Target, bacterial ribosome-binding factor A: MGGRLERLESLLTEEISQVLLRDLQDEHRGLATITGVKIARDLSHATVYVSILGDEAHRRHVIEALQRSAGYIKGLLSKRLHLKRIPRLQFVDDPSLRQADRISRLLKDG

Starting binder, a 112-residue nanobody (VHH): EVQLVESGGGLVQAGGSLRLSCVASGITIANDAMAWYRQPPGNERDWVATIYESFTEEADSVKGRFTVSRDNAKNTLYLQMNSLEPEDTATYYCWDSDNEIWGQGTLVTVSS

Predicted structure:
Amino acid sequence: MGGRLERLESLLTEEISQVLLRDLQDEHRGLATITGVKIARDLSHATVYVSILGDEAHRRHVIEALQRSAGYIKGLLSKRLHLKRIPRLQFVDDPSLRQADRISRLLKDG
Amino acid sequence: EVQLVESGGGLVQAGGSLRLSCVASGITIANDAMAWYRQPPGNERDWVATIYESFTEEADSVKGRFTVSRDNAKNTLYLQMNSLEPEDTATYYCWDSDNEIWGQGTLVTVSS
Repeated sequence: MGGRLERLESLLTEEISQVLLRDLQDEHRGLATITGVKIARDLSHATVYVSILGDEAHRRHVIEALQRSAGYIKGLLSKRLHLKRIPRLQFVDDPSLRQADRISRLLKDG
Repeated sequence: EVQLVESGGGLVQAGGSLRLSCVASGITIANDAMAWYRQPPGNERDWVATIYESFTEEADSVKGRFTVSRDNAKNTLYLQMNSLEPEDTATYYCWDSDNEIWGQGTLVTVSS
């Protein structure tokens, strides 16, 4: 029944997406989508995957800004989810939308 | 003194069941992030299952057969192991992430 922790990962995805939409207003706001959350097996951290439109420099900037806000985001998550602890948040650039688009183009050659 | 003590291991035939216990003393494990690991002979420790608050996950190799649970009143973490296979033979360890401590391990041997 691995889906139960998967439920928490989904809730974190949803809640972090809401924080991004409503509580973070600067230049990283409109071009970033939270695509998933994975809690590490050693429970030390949660990896937050972020899909970002823009060039590499912009994507780095957005990730860095989110990482600086991690403590604020954790505080909101803890309150909303009624959890004793939220794992440390590590934000990473997720190329999956770019990768999926590339694969889709390759498949059309057939 | 703070420690985790596993028990419930032993020799069992393939297809059988065992329930492992991990009793905590010197700390309260209610709501702690905890996990079960196993170390097959001659190999490294592999993750088996995690419990975080009331949320659980089991490794793909044991999904549907093993269930992690916790009894806060008894300060005990459990691993229910069903449909055991020879590949499940290992020393099983409990891990408390909040306190960063391991138990001593309990040996499970599954014979064909």

The site combines a helix carrying target Arg4, Leu5 and Leu8 with two target loops, Arg41 to Ser44 and Leu83 to Pro87. The starting nanobody reaches it mainly through CDR2 (positions 50 to 57) and CDR3 (97 and 98). Numbering is sequential along each chain and follows no antibody scheme.

All structures and outcomes here are computed predictions, untested by experiment. Each candidate mutates the baseline, meaning the best binder so far, and its mutations carry forward only if it becomes the new baseline.

## Ser97Asp

Does the Ser97Asp candidate bind the target more tightly than the baseline does?

Prediction: No, less tightly. Binder Ser97 hydrogen-bonds to the backbone of target Asp42 and rests against target Leu43. With aspartate, the complex cannot be modelled reliably. A negative charge so close to target Asp42 may be repelled.

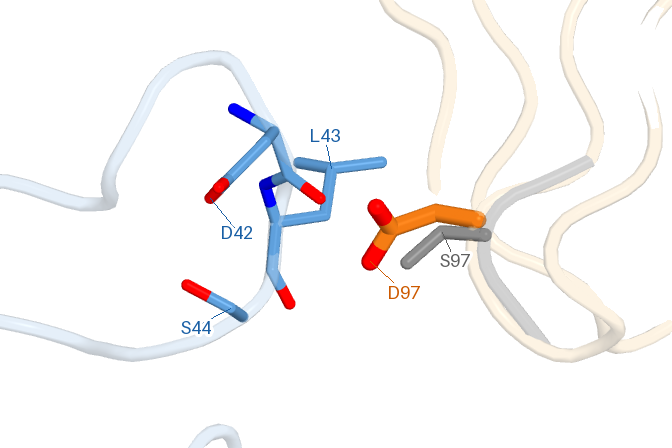
Ser97Asp overlaid on the baseline pose beside target Asp42, Leu43 and Ser44, with the old side chain gray, the new one orange and target residues blue. Throughout, dashed lines are the polar contacts of just the one model drawn; the text follows the consensus of the predictions, so the two can differ.

## Asp98Glu

Would Asp98Glu make a stronger or a weaker candidate for binding the target?

Prediction: Weaker, it seems. Binder Asp98 forms a salt bridge with target Arg85, while the glutamate version has no dependable placement. Since the charge is unchanged, the extra methylene may put the carboxylate out of position.

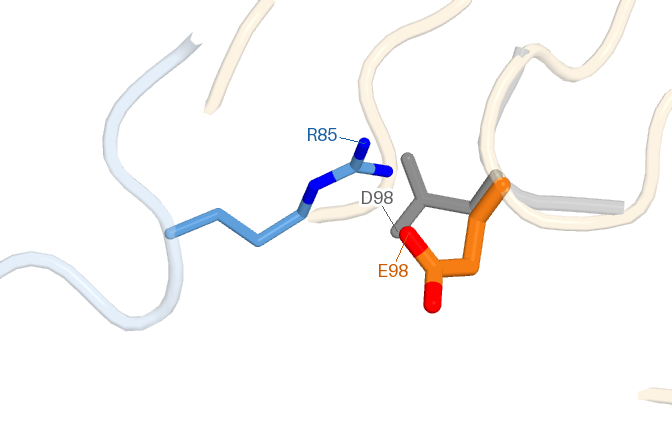
Asp98Glu overlaid on the baseline pose, with target Arg85.

## Tyr52Arg

Does Tyr52Arg reduce the binder's affinity for the target?

Prediction: Yes, affinity seems to decrease. Binder Tyr52 nestles among target Leu8, Arg85 and Pro87 and hydrogen-bonds to the Arg85 backbone. Where arginine would sit is uncertain, but trading a ring for a positive charge probably suits neither the nonpolar neighbours nor target Arg85.

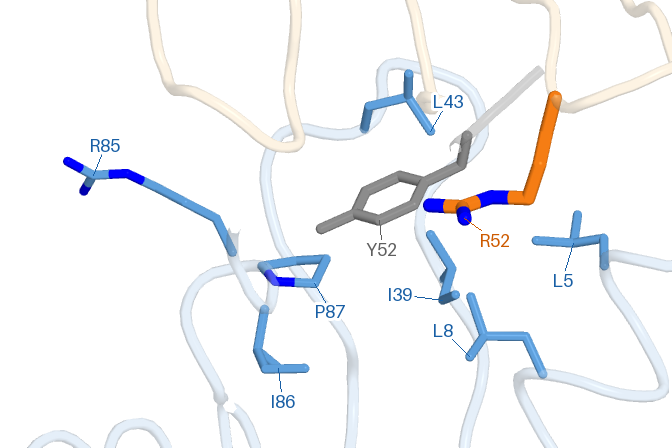
Tyr52Arg among target residues including Leu8, Leu43, Arg85 and Pro87.

## Glu57Phe

What does Glu57Phe do to complex formation with the target?

Prediction: Complex formation is expected to be favoured, and this candidate becomes the baseline. Binder Glu57 has a salt bridge with target Lys38, but also lies against target Leu5 and near the like charge of target Glu9. Phenylalanine instead contacts target Arg4, Leu5 and Leu43. Covering the leucines and removing the repulsion plausibly outweigh the lost salt bridge.

The pose also shifts. Binder Tyr37, in the framework, gains a hydrogen bond to target Asp42, and binder Thr50 gains one to the target Arg41 backbone. Binder Tyr52 leaves target Pro87, and binder Phe55 leaves target Arg4 and Leu5.

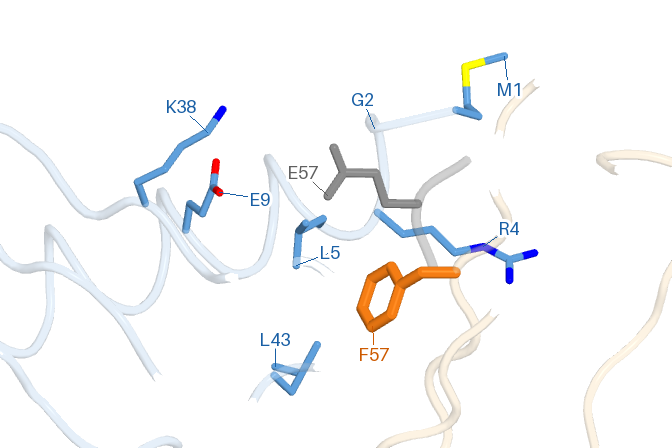
Glu57Phe with target Arg4, Leu5, Glu9, Lys38 and Leu43.

## Tyr52Phe

Does Tyr52Phe reduce how well the binder holds onto the target?

Prediction: Yes, the modelled hold is greatly reduced. Binder Tyr52 now touches target Leu8, Leu43 and Arg85, still bonding to the Arg85 backbone. Phenylalanine lacks only the hydroxyl, yet yields no trustworthy complex, suggesting that this hydrogen bond anchors the ring.

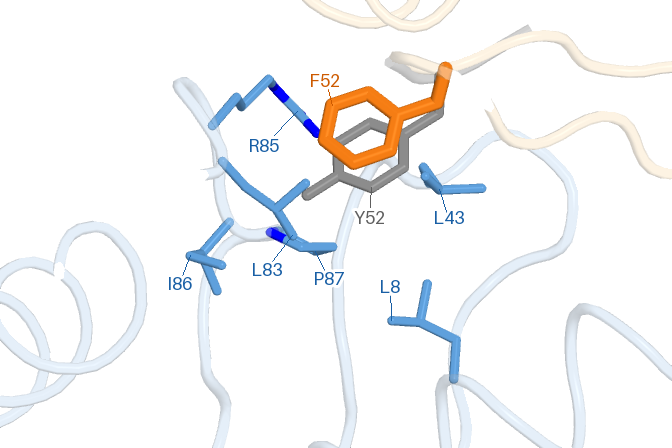
Tyr52Phe with target Leu8, Leu43 and Arg85.

## Tyr52Asp

How would you describe the impact of Tyr52Asp on binding?

Prediction: Strongly negative, most likely. No convincing arrangement emerges. Aspartate is probably too short to reach the target Arg85 backbone as tyrosine does, and it brings a charge to the space beside target Leu8 and Leu43.

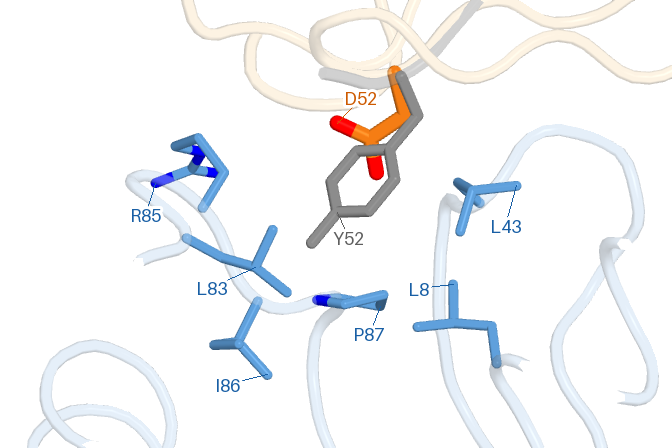
Tyr52Asp overlaid on the baseline pose near target Leu8, Leu43 and Arg85.

## Phe57Tyr

Does the Phe57Tyr candidate bind more tightly than the baseline does?

Prediction: No, far less tightly. Binder Phe57 lies against target Arg4, Leu5 and Leu43, whereas the tyrosine candidate cannot be placed with confidence. The added hydroxyl may crowd this patch or be buried without a hydrogen-bond partner.

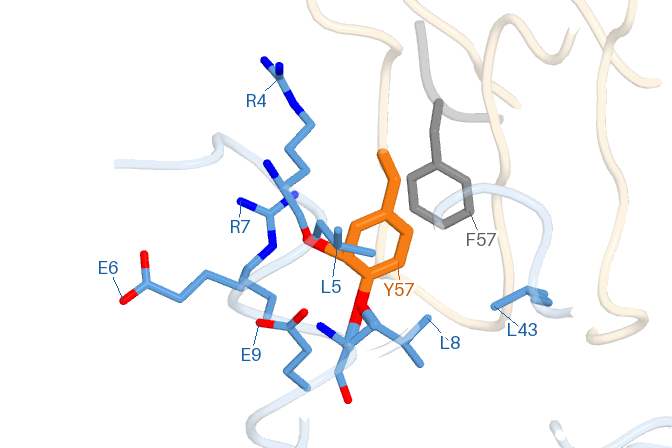
Phe57Tyr with target Arg4 through Glu9 and Leu43.

## Thr56Lys + Phe57Asp

Would Thr56Lys + Phe57Asp make a stronger or a weaker candidate?

Prediction: Weaker, it seems. Binder Thr56 hydrogen-bonds to target Arg4, while lysine makes backbone-to-backbone bonds with target Gly3 and Leu5. Binder Asp57 only grazes target Leu5, giving up the ring's packing, and binder Glu53 loses its bonds to the target Lys84 and Arg85 backbone. The missing ring is a plausible cause, though the mutations are not separated.

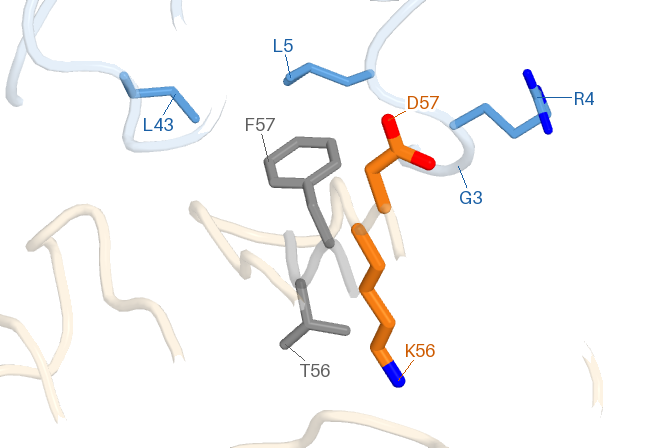
Thr56Lys + Phe57Asp with target Gly3, Arg4, Leu5 and Leu43.

## Asn31Asp + Glu100Tyr

Does Asn31Asp + Glu100Tyr reduce affinity for the target?

Prediction: No, affinity seems steady, and the baseline stays. In CDR1, binder position 31 goes from touching target Lys84 to forming a salt bridge with it. In CDR3, position 100 trades its salt bridge with target Arg88 for packing and a hydrogen bond there, and also bonds to the target Ser44 backbone. Binder Glu53 and Thr56 lose hydrogen bonds to target Arg85 and Arg4 respectively, so gains and losses may cancel.

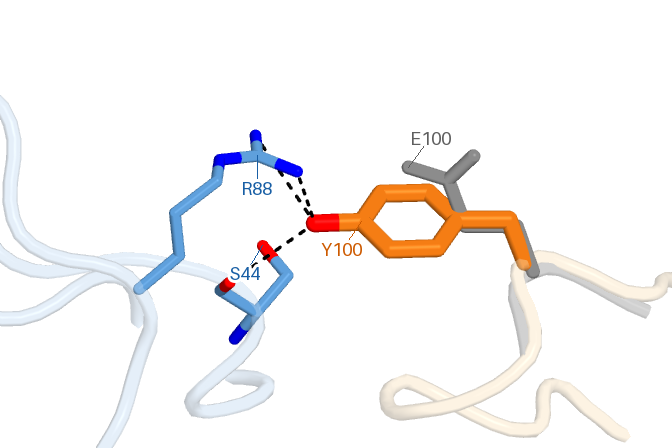
Glu100Tyr with target Ser44 and Arg88.

## Tyr52Met

What does Tyr52Met do to complex formation?

Prediction: Complex formation is expected to be strongly disfavoured. The binding geometry is unresolved. Methionine could suit target Leu8 and Leu43, but lacks tyrosine's flat ring and a hydroxyl for the target Arg85 backbone. Hydrophobicity alone appears insufficient.

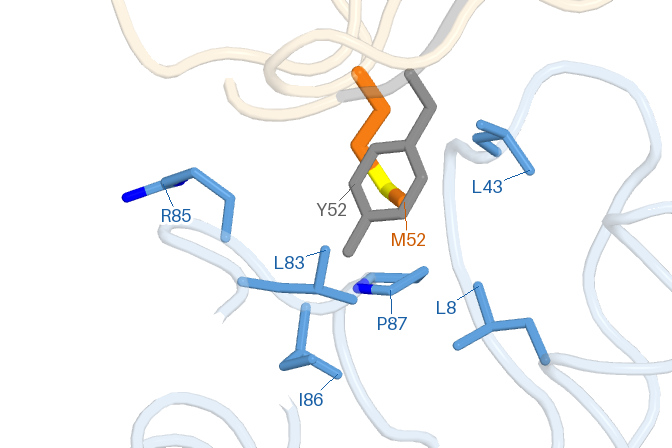
Tyr52Met with target Leu8, Leu43 and Arg85.

## Thr56Glu + Asp98Ala

Does Thr56Glu + Asp98Ala loosen the binder's hold on the target?

Prediction: Yes, the modelled hold is much reduced. In the baseline, binder Thr56 hydrogen-bonds to target Arg4 and binder Asp98 pairs with target Arg85. Alanine cannot keep that salt bridge, but with both positions changed and no reliable structure, the loss cannot be assigned to either.

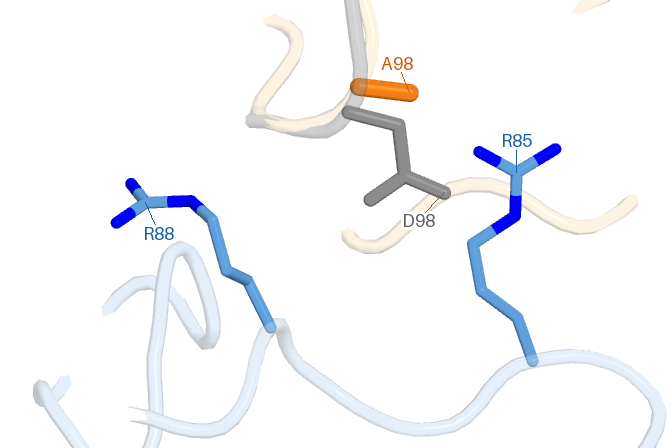
Asp98Ala with target Arg85 and Arg88.

## Phe55Trp + Ser97Phe

How would you describe the impact of Phe55Trp + Ser97Phe on binding?

Prediction: Strongly positive, most likely, and both mutations join Glu57Phe in the baseline. Binder Phe55 only brushes target Leu83, whereas tryptophan lies against target Arg4 and Leu8. Binder position 97 gives up its bond to the target Asp42 backbone, keeps contact with target Ser44 and reaches target Arg85. Aromatic rings can cover leucines and the long side chains of arginines, which may explain the gain, though neither mutation is tried alone.

Elsewhere, binder Asp32 gains a salt bridge with target Lys84, binder Trp47 meets target Asp42, and binder Thr50 switches its hydrogen bond from the backbone of target Arg41 to that of Asp42. Binder Glu53 and Thr56 lose bonds to target Arg85 and Arg4 respectively, although the threonine's backbone bond remains.

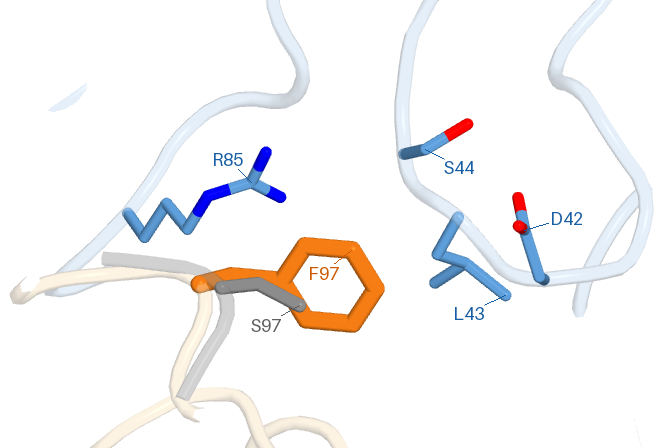
Ser97Phe with target Asp42, Leu43, Ser44 and Arg85, the previous binder overlaid on the new pose.

## Phe57Glu

Does the Phe57Glu candidate bind more tightly than the baseline does?

Prediction: No, far less tightly. Restoring the original glutamate removes the ring that meets target Arg4, Leu5 and Leu43 and leaves the docking uncertain. The binder's new side chains at 55 and 97 apparently cannot make up for it.

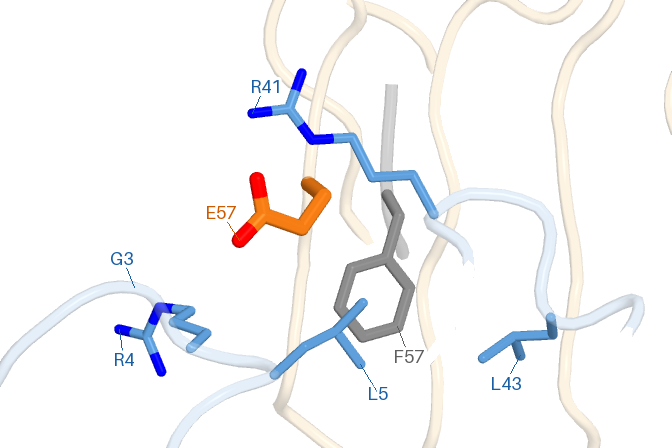
Phe57Glu with target Arg4, Leu5, Arg41 and Leu43.

## Phe97Arg + Asp98Phe

Would Phe97Arg + Asp98Phe make a stronger or a weaker candidate?

Prediction: Much weaker, it seems. Binder Phe97 and Asp98 both lean on target Arg85, and their replacements give no credible complex. Together the mutations add a positive charge and remove a negative one beside a basic target loop, so repulsion is a reasonable guess.

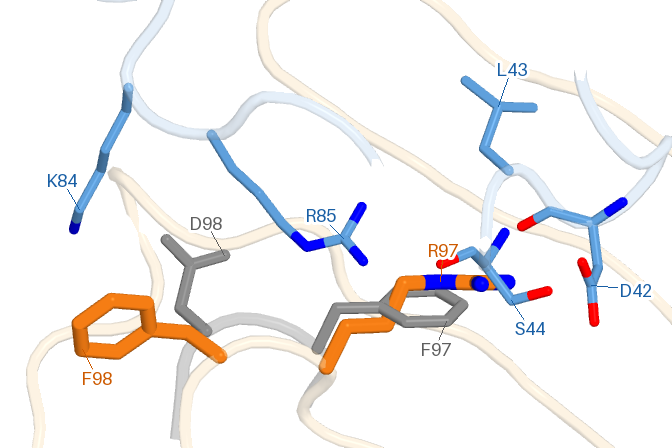
Phe97Arg + Asp98Phe overlaid on the baseline pose near target Ser44, Lys84 and Arg85.

## Glu53Tyr

Does Glu53Tyr reduce affinity for the target?

Prediction: Yes, affinity seems to fall sharply. Binder Glu53 touches target Leu83 and hydrogen-bonds to the target Lys84 backbone. The tyrosine candidate's placement is unclear. A flexible acid may suit this positively charged loop better than a bulky neutral ring.

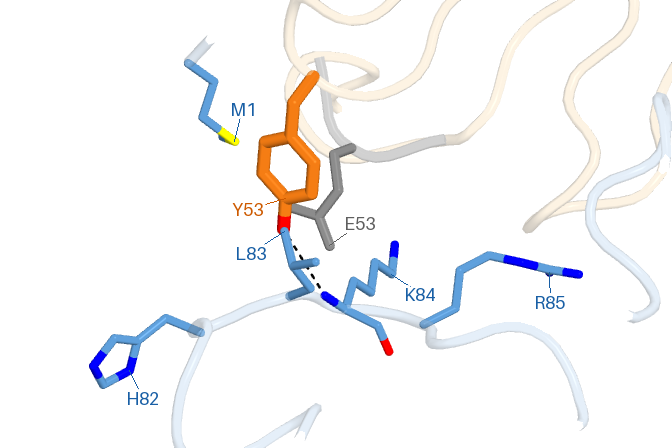
Glu53Tyr with target His82, Leu83, Lys84 and Arg85.

## Thr56Val + Asp98Ser

What does Thr56Val + Asp98Ser do to complex formation?

Prediction: Complex formation is expected to be strongly disfavoured. Binder Val56 keeps threonine's backbone bond to target Arg4, but binder Ser98 scarcely reaches target Arg85, which aspartate contacts. Binder Asp32 also loses its salt bridge with target Lys84, while binder Tyr52 gains contact with target Leu83. Reduced attraction to the basic loop may be responsible, though valine could contribute.

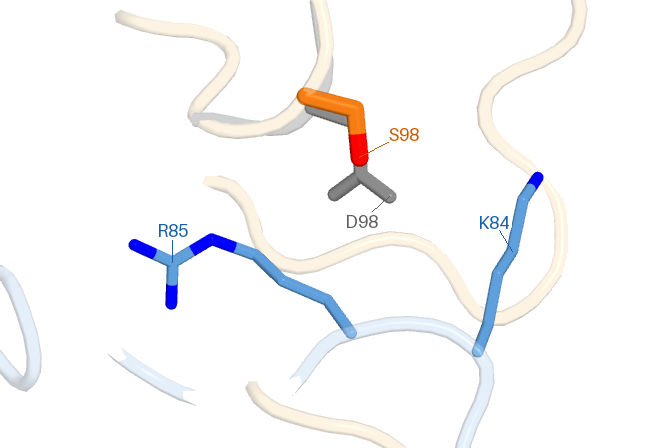
Asp98Ser with target Lys84 and Arg85.

## Asn31Leu + Tyr52Glu

Does Asn31Leu + Tyr52Glu reduce how well the binder holds on?

Prediction: Yes, the modelled hold is greatly reduced. Binder Asn31 only skims target Lys84, while binder Tyr52 engages target Leu8, Leu43 and Arg85. The candidate has no well-defined fit. Losing tyrosine would match the other results at 52, but leucine's effect is not isolated.

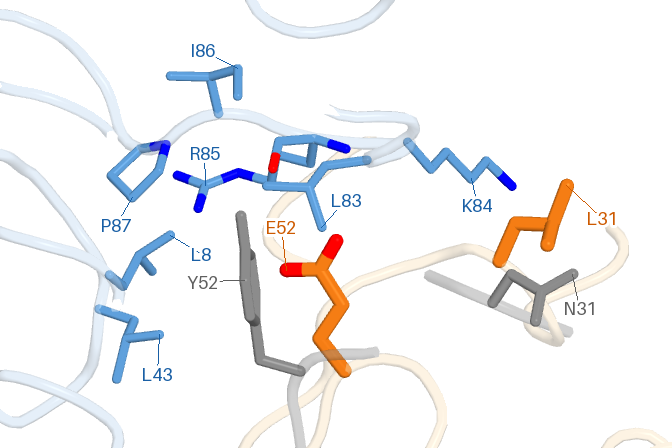
Asn31Leu + Tyr52Glu overlaid on the baseline pose near target Leu8, Leu43, Lys84 and Arg85.

## Glu53Tyr + Phe97Thr

How would you describe the impact of Glu53Tyr + Phe97Thr on binding?

Prediction: Strongly negative, most likely. Binder Thr97 touches target Asp42 and Ser44 and bonds to the Asp42 backbone, but lacks phenylalanine's contact with target Arg85. Among other rearrangements, binder Trp55 leaves target Arg4. Binder Tyr53 keeps glutamate's contacts with target Leu83 and Lys84, so these do not explain why that mutation also fares badly alone.

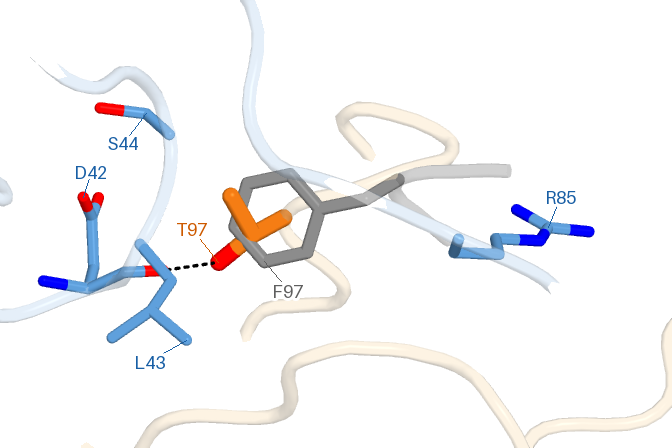
Phe97Thr with target Asp42, Leu43, Ser44 and Arg85.

## Phe57Glu + Phe97Trp

Does the Phe57Glu + Phe97Trp candidate bind more tightly than the baseline does?

Prediction: No, far less tightly. Binder Phe57 covers target Arg4, Leu5 and Leu43, and binder Phe97 meets target Ser44 and Arg85. Their replacements cannot be positioned reliably. Phe57Glu alone already brings a large predicted loss, so this says little about tryptophan at 97.

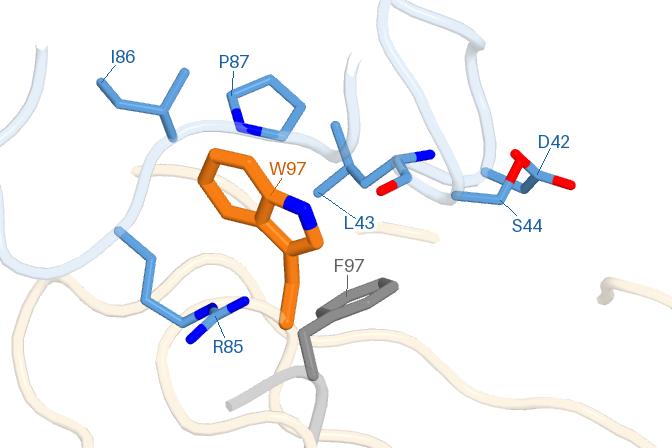
Phe97Trp with target Asp42, Ser44, Arg85 and Pro87.

## What does this target want from a binder?

The best design, predicted to bind far better than the start, carries Phe55Trp + Glu57Phe + Ser97Phe: EVQLVESGGGLVQAGGSLRLSCVASGITIANDAMAWYRQPPGNERDWVATIYESWTFEADSVKGRFTVSRDNAKNTLYLQMNSLEPEDTATYYCWDFDNEIWGQGTLVTVSS

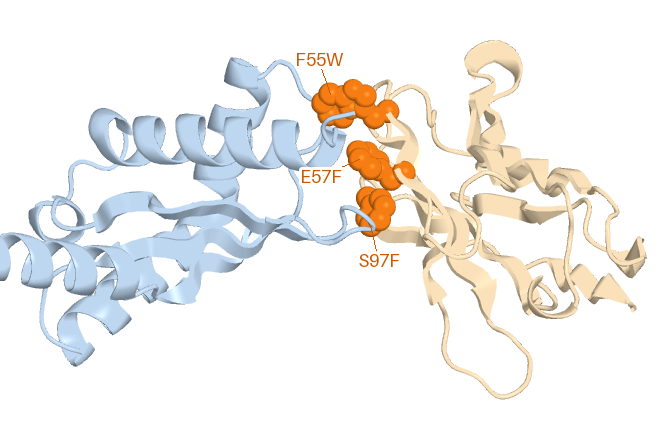
The whole final complex, with the target pale blue, the binder pale orange and the side chains that differ from the start as orange spheres.

Within a moderately confident final interface, the predictions favour aromatic side chains against the target's leucines and arginines. The clearest preferences are binder Tyr52, with its ring against target Leu8 and Leu43 and its bond to the target Arg85 backbone, and binder Phe57, a nonpolar ring over target Leu5 and Leu43. Binder Trp55 and Phe97 are favoured as a pair, extending coverage over the helix and target Arg85.

Beside target Lys84 and Arg85, the predictions favour keeping the binder's acids, Glu53 and the shorter Asp98, with Asp32 supplying a modelled salt bridge. Binder Tyr37, Trp47 and Thr50 surround target Asp42, though their preferences are untested.

The predictions argue against acids at binder positions 57 and 97, tyrosine at 53, and replacing Tyr52. Even conservative swaps call for care, since the same hydroxyl that is favoured at binder position 52 is disfavoured at 57.